Client: The target is a DUF4867 domain-containing protein from Spirochaetia: MKDRYFSIPEKLASANKETMILTLDSSRFRKYGRILKGMDVSELVETADNLTAIPEEGNIYEPGLKGLEDCTVSRQFGTYFGNMPIQVGYCNGTNQTINGMEYHKSPELFVAVTDCVQFLCSFENLNEFNTVRTQDAEVFFFPKGSVSLIYANVMHLAPCTVRGKGFKSIIVLPLHTNEPLDEEGKELLKTCPDPEGRLLFKKNKWMIAHPERQQLVSQGVHIGLVGENRRIIPE

The starting nanobody is: EVQLVESGGGLVQPGRSLTLSCAASGFILIPYFSGWYRQAPGKQRELVAAIVDEYTFYADSVKGRFTISRDNAKNSIYLQMNSLRPEDTALYYCAAQELGLRKLYWGQGTQVTVSS

Predicted structure:
């Protein structure tokens, strides 16, 4: 398993000659997250692969799935979240571009069910909570079975497909992440003096959209991911 | 109440130019996002051009031919469309958003038809 962290599939690299795709052992990954060792995720990955499907188009995110939460290794995840209640769900889809970004005020534990790629961007590149440039995102390869802790405030997108019909992934976050804001929260945002408040879209979910992502734009996500809508070419 | 009203559409021959205008009424002081979208028959609506804060964006299909601009004094957004092609035929919509508000405002659309 260590050798999968040190190499990029040759066909993927050849398809994306204009994009530096980094491995998880790169020193550049250290500001975004770290590899978690000592977890046997084979049951979790197999369960996710059996219970979940890749949609024909777009992405689907299910915050908590009982079958995944009941896996043996899932009992270990809470310690990475300060012993707070957590949810174990999945994100599957066909995404190939950096068309939006999100971040959490908690870490995110990420398990690759399929080989996939992620765009990651440092919070320091978020200019006054208004804009972030697509060119500032770095690209990382996540081999199947890898377990990573992505730090709080790291801007990220749904994974991109490496091969086949799409990607599958497991996402661990604090309980209630991605629920709609409650009415008190919405009311407090109307008078919030902190400009970061404009990005808060759902519980523990801050978002910024590329203007081409019509779905997010139509939902009222803050438009501020600027530059080219960068694309990962699958094998 | 905020309203966006497009004008300047029409029937033109290929290779000609049009300028679309979008006048905001109600209460938009300085929009953070200003965009032009289009929808051709049987197709999904697509972004054509946008101003996001100080950044401009153009779809690949219109780069070099279309220019978006904004006149804050007149509370208006413009789309200069040069070298028009039949595939530019669509209903064109103006959209705007104020910083910190979650509501995206839309106009009713203005038709542009490019044919000989």
């Amino acid at each position: 398993m260590k050798d999968r962290y040190f190499s990029i599939p040759e066909k993927l690299a050849s398809a994306n000659k204009e994009t530096m795709i980094l491995t998880l052992d790169s020193s550049r990954f250290r500001k975004y997250g770290r590899i978690l060792k000592g977890m046997d995720v084979s049951e979790l990955v197999e369960t996710a692969d059996n219970l979940t499907a890749i949609p024909e188009e777009g992405n689907i995110y299910e915050p908590g799935l009982k079958g995944l939460e009941d896996c043996t290794v899932s009992r270990q995840f809470g310690t990475y979240f300060g012993n707070m209640p957590i949810q174990v769900g999945y994100c599957n889809g066909t995404n190939q571009t950096i068309n939006g970004m999100e971040y959490h005020k908690s870490p995110e534990l990420f398990v690759a069910v399929t080989d996939c790629v992620q765009f990651l961007c440092s919070f320091e590149n978020l200019n006054e909570f208004n804009t972030v440039r697509t060119q500032d995102a770095e690209v990382f390869f996540f081999p199947k079975g890898s377990v990573s802790l992505i730090y709080a405030n790291v801007m990220h997108l749904a994974p991109c497909t490496v091969r086949g019909k799409g990607f599958k992934s497991i996402i661990v976050l604090p309980l209630h992440t991605n629920e709609p804001l409650d009415e008190e929260g919405k009311e407090l945002l109307k008078t919030c003096p902190d400009p970061e408040g404009r990005l808060l879209f759902k519980k523990n979910k801050w978002m910024i959209a590329h203007p081409e992502r019509q779905q997010l734009v139509s939902q009222g996500v803050h438009i501020g991911l600027v530059g080219e809508n960068r694309r990962i070419i699958p094998e | 109440e905020v309203q966006l009203v497009e004008s300047g559409g029409g029937l033109v021959q290929p290779g000609r130019s049009l300028t679309l205008s979008c006048a905001a009424s109600g209460f938009i002081l300085i929009p953070y996002f200003s965009g032009w979208y289009r929808q051709a028959p049987g197709k999904q609506r697509e972004l054509v051009a946008a101003i996001v804060d100080e950044y401009t964006f153009y779809a690949d299909s219109v780069k070099g031919r279309f220019t978006i601009s904004r006149d804050n004094a007149k509370n208006s957004i413009y789309l200069q469309m040069n070298s028009l092609r039949p595939e530019d035929t669509a209903l064109y919509y103006c959209a705007a958003q104020e910083l910190g508000l979650r509501k995206l405002y839309w106009g009713q659309g203005t038709q542009v038809t490019v044919s000989s």

Consultant: Every structure and binding outcome discussed here is computed rather than measured.

Client: Numbering each chain sequentially, what does the binder mutation Leu104→Asn do?

Consultant: It is predicted to be neutral. In CDR3, leucine rests against the target's Val217. Asparagine keeps that contact and adds a hydrogen bond to the valine's backbone, perhaps only repaying the cost of taking a polar group out of water.

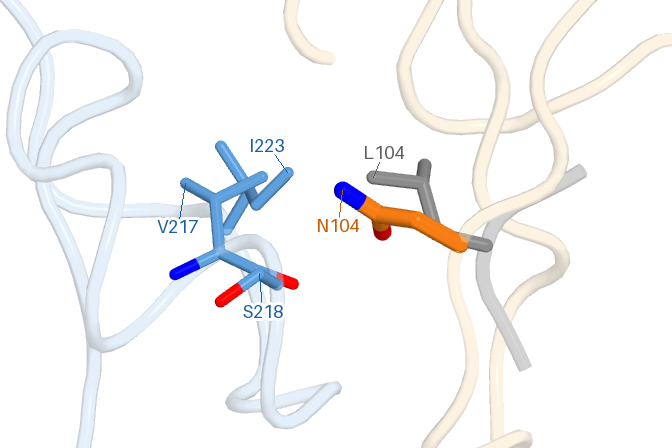
Leu104→Asn, with the old side chain gray, the new one orange, and target Val217, Ser218 and Ile223 blue. Dashes in these pictures mark polar contacts in a single prediction; a bond that most other predictions lack is treated as absent in the text.

Client: What about Phe33→Trp with Leu104→Thr?

Consultant: That variant scores level with the start. In CDR1, tryptophan keeps phenylalanine's contact with target Ile223 and also reaches Val217, whose backbone bonds to the threonine. The extra contacts bring no net gain.

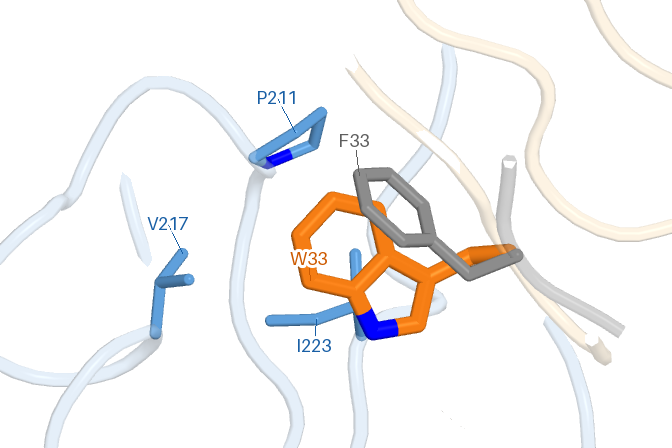
Phe33→Trp beside target Pro211, Val217 and Ile223.

Client: And Phe33→Leu with Leu104→Tyr?

Consultant: This pair scores far below the start. The binder cannot be placed reliably, so contacts offer no explanation, and neither mutation can be singled out.

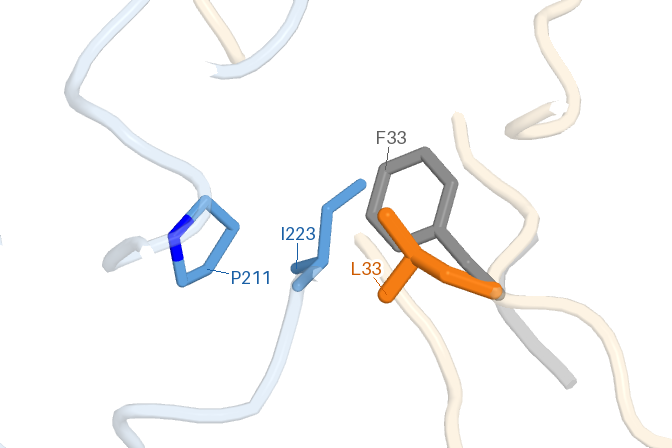
Phe33→Leu, laid onto the earlier pose, near target Pro211 and Ile223.

Client: How does Phe33→Ile fare with Gln97→Lys?

Consultant: The combination is predicted to be strongly deleterious. In CDR3, Gln97 only grazes the target, whereas lysine bonds to the backbone of Gly220 and touches His222. But Ile33 loses hold of target Ile223. Position 33 may need an aromatic ring, although the paired mutation leaves that uncertain.

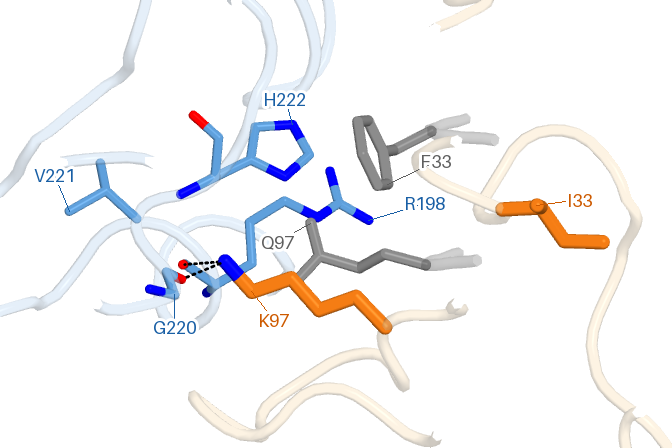
Gln97→Lys and Phe33→Ile, with the old binder laid onto the new pose, near target Arg198, Gly220, Val221 and His222.

Client: What happens with Val52→Pro?

Consultant: It scores far below the start. This CDR2 valine nestles among the target's nonpolar Pro211, Ile223 and Val226. With proline, no dependable pose emerges; its ring restricts the backbone and removes an amide hydrogen, which could distort CDR2.

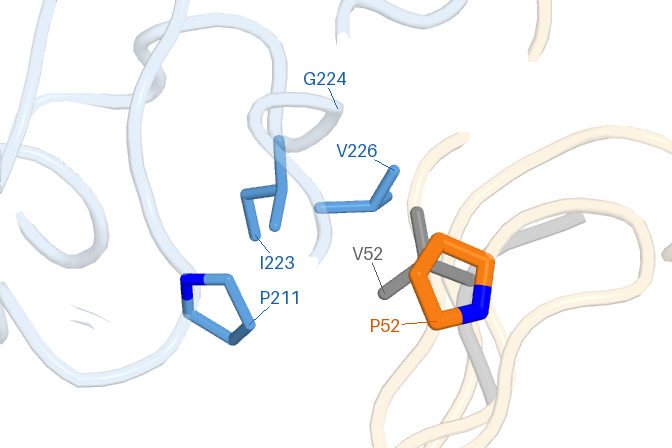
Val52→Pro among target Pro211, Ile223, Gly224 and Val226.

Client: And Tyr55→Met, also in CDR2?

Consultant: The prediction is neutral. Tyrosine touches target Thr131 and Val226, while methionine keeps only Val226, suggesting that a flexible hydrophobic chain can stand in for the ring. The start remains the best design so far.

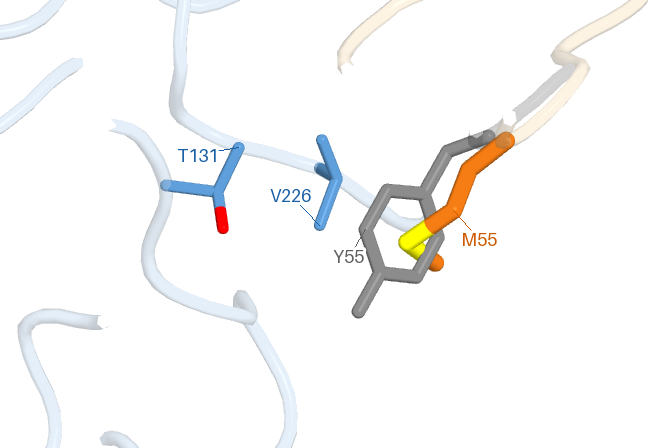
Tyr55→Met beside target Thr131 and Val226.

Client: What of Phe57→Lys with Gln97→Tyr?

Consultant: They score about the same as the start. In CDR2, Phe57 lies against target His210 and Glu212; lysine gives up His210 but forms a salt bridge with Glu212. Tyr97 bonds to the target backbone at Val221 and Ile223. Gains and losses may cancel, and neither mutation is kept.

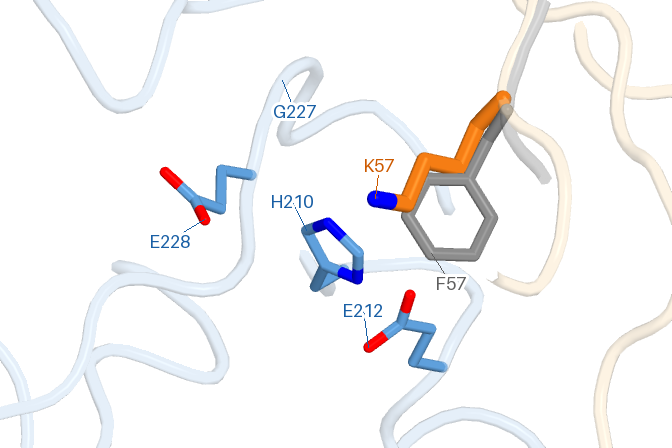
Phe57→Lys near target His210, Glu212, Gly227 and Glu228.

Client: And Gln97→Arg alone?

Consultant: It scores above the start and becomes the best design so far. Where glutamine hardly reaches the target, arginine hydrogen-bonds to the backbone of Val217 and Val221 and lies against Ile223. Its length and several donor groups plausibly suit exposed carbonyls. The gain comes even though binder Tyr32 loses its bond to target Asn130, and binder Leu104 its contact with Val217.

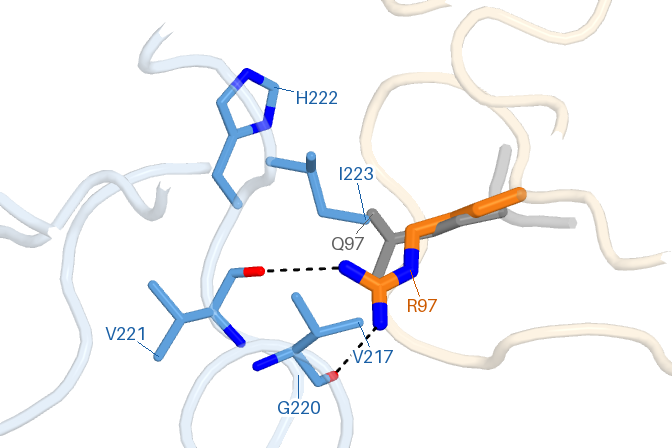
Gln97→Arg beside target Val217, Gly220, Val221, His222 and Ile223.

Client: With Arg97 carried forward, what does Arg102→Ala do?

Consultant: It is predicted to be strongly deleterious. This CDR3 arginine bonds to the backbone of target Leu200 and rests on Gly220. Alanine's methyl group cannot make that bond and only skims Gly220.

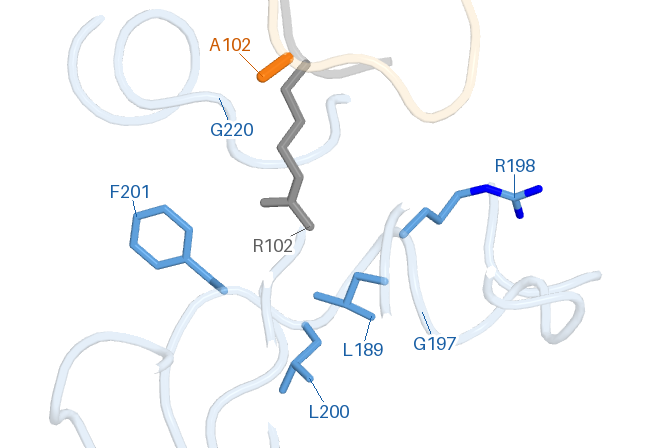
Arg102→Ala near target Gly197, Leu200, Phe201 and Gly220.

Client: And Arg102→Met?

Consultant: That scores below the best design so far, though less severely than alanine. Methionine preserves the contact with target Gly220 but not the bond to Leu200. Together, the two variants suggest that both arginine's long stem and its polar tip contribute.

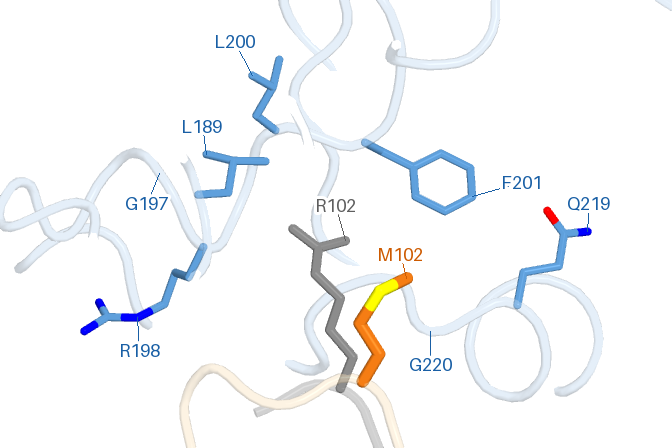
Arg102→Met near target Leu200, Phe201, Gln219 and Gly220.

Client: What about Leu29→Asn with Phe33→Tyr, both in CDR1?

Consultant: The pair is predicted to be beneficial, and both join Arg97 in the best design so far. Tyrosine keeps the ring against target Ile223 and adds Pro211, while neither residue at position 29 steadily touches the target. The contacts point toward Tyr33, but no variant separates the two mutations.

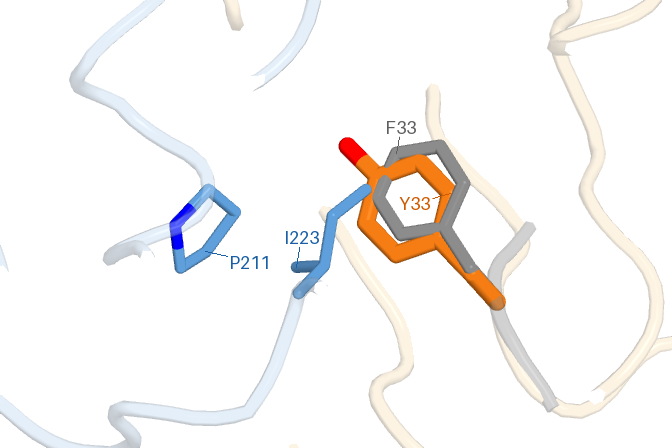
Phe33→Tyr beside target Pro211 and Ile223.

Client: How does Ala50→Val with Tyr55→Arg compare?

Consultant: It scores far below the best design so far. In CDR2, valine presses on target Pro211, which alanine only brushes. Tyr55 by now touches target Thr131, Arg133 and Val226, and arginine retains just Val226. Binder Tyr32, Tyr33 and Val52 also lose contacts. Crowding by valine or charge repulsion from Arg133 could be responsible.

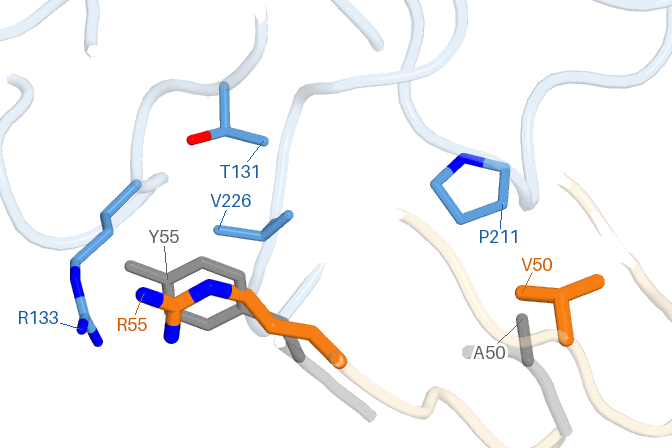
Tyr55→Arg and Ala50→Val near target Thr131, Arg133, Pro211 and Val226.

Client: And Tyr32→Lys with Tyr55→Phe?

Consultant: These are predicted to be deleterious together. In CDR1, Tyr32 lies against target His222 and Ile223, hydrogen-bonding to the histidine and to the isoleucine's backbone. Lysine makes no lasting contact. Phe55 keeps target Arg133 and Val226, losing only Thr131, so position 32 seems the likelier cause, though it is not isolated.

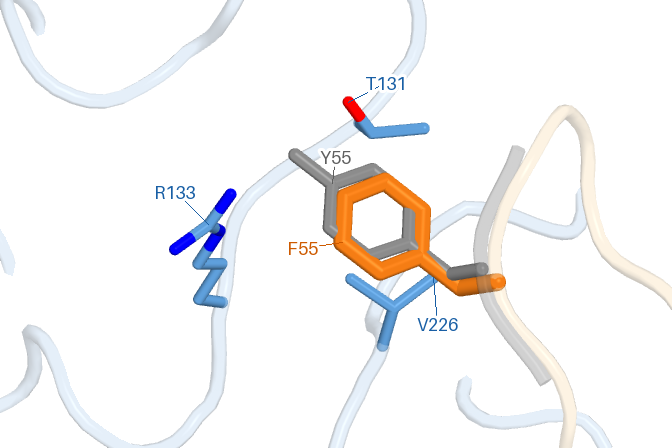
Tyr55→Phe beside target Thr131, Arg133 and Val226.

Client: What does Phe57→Lys do alongside Arg102→Tyr?

Consultant: This variant scores far below the best design so far. Its placement is too uncertain to read contacts from. The result fits the cost of other Arg102 replacements, but Lys57 may contribute too.

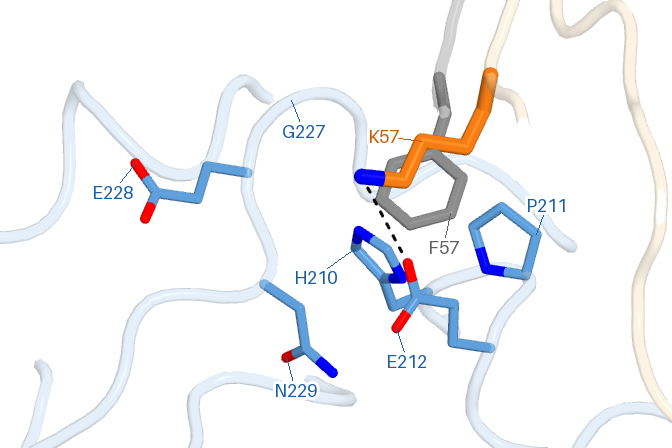
Phe57→Lys near target His210, Pro211, Glu212 and Glu228.

Client: And Thr56→Pro?

Consultant: It is predicted to be neutral, so threonine stays. Neither residue at this CDR2 position holds a contact with the target, which may be why proline is tolerated here and not at 52.

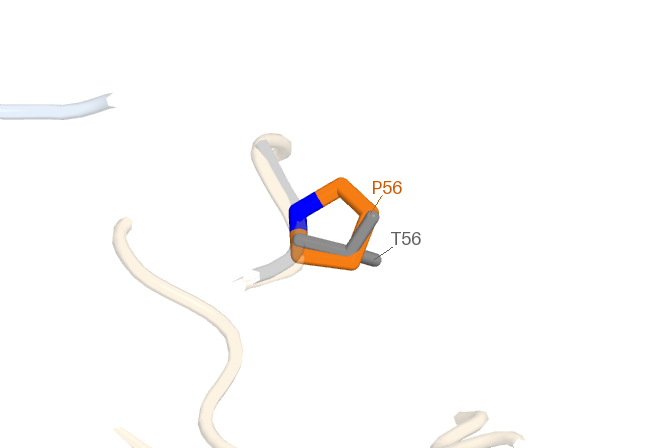
Thr56→Pro, with no target residue close enough to draw.

Client: What about Tyr55→Thr with Leu99→Tyr?

Consultant: That scores below the best design so far. In CDR3, Tyr99 keeps leucine's contact with target Arg198 and adds Asn130, which also bonds to binder Asp53. The short Thr55 retains target Val226 but loses Thr131 and Arg133. Those losses may outweigh the gains, though either mutation could carry the cost.

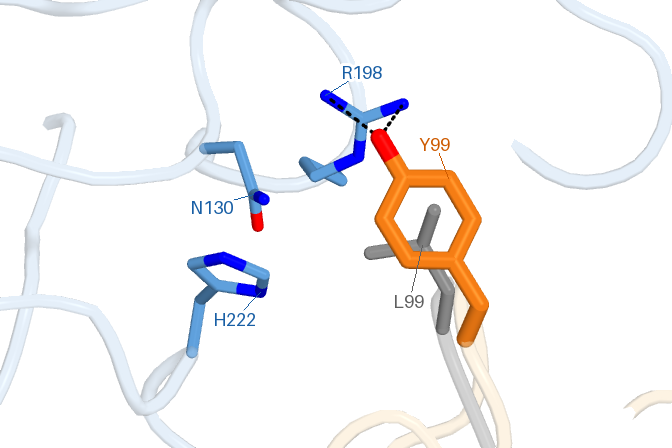
Leu99→Tyr near target Asn130, Arg198 and His222.

Client: Which design is best overall?

Consultant: The one carrying Leu29→Asn, Phe33→Tyr and Gln97→Arg, which scores far above the start and has a confidently predicted interface: EVQLVESGGGLVQPGRSLTLSCAASGFINIPYYSGWYRQAPGKQRELVAAIVDEYTFYADSVKGRFTISRDNAKNSIYLQMNSLRPEDTALYYCAARELGLRKLYWGQGTQVTVSS

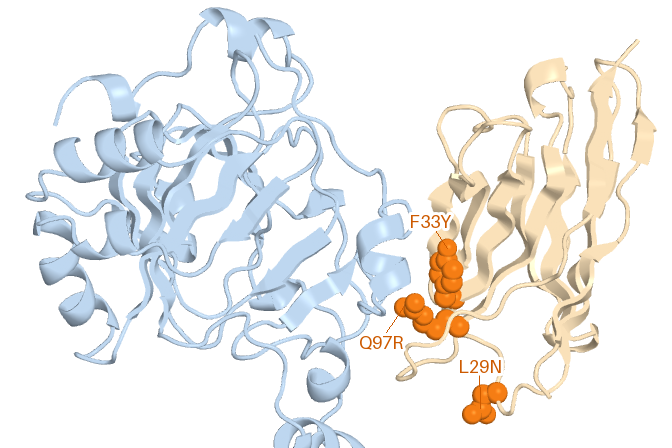
The final complex, target pale blue and binder pale orange, with Leu29→Asn, Phe33→Tyr and Gln97→Arg as orange spheres.

Client: So what does this target want from a binder?

Consultant: The predictions favor long hydrogen-bond donors that reach its backbone: binder Arg97 for Val217 and Val221, and Arg102 for Leu200. Around target Ile223, they favor tyrosine at 32, an aromatic ring at 33 and valine at 52. Tyrosine or methionine at 55 covers target Val226, while binder Phe57 meets His210 and Glu212, and Leu99 meets Arg198. Positions 56 and 104 appear to allow some variation.

They argue against replacing Arg102 or putting proline at 52. Less firmly, since the evidence comes from pairs, they disfavor aliphatic residues at 33, lysine at 32, valine at 50, and arginine or threonine at 55. Added contacts alone do not ensure better predicted binding.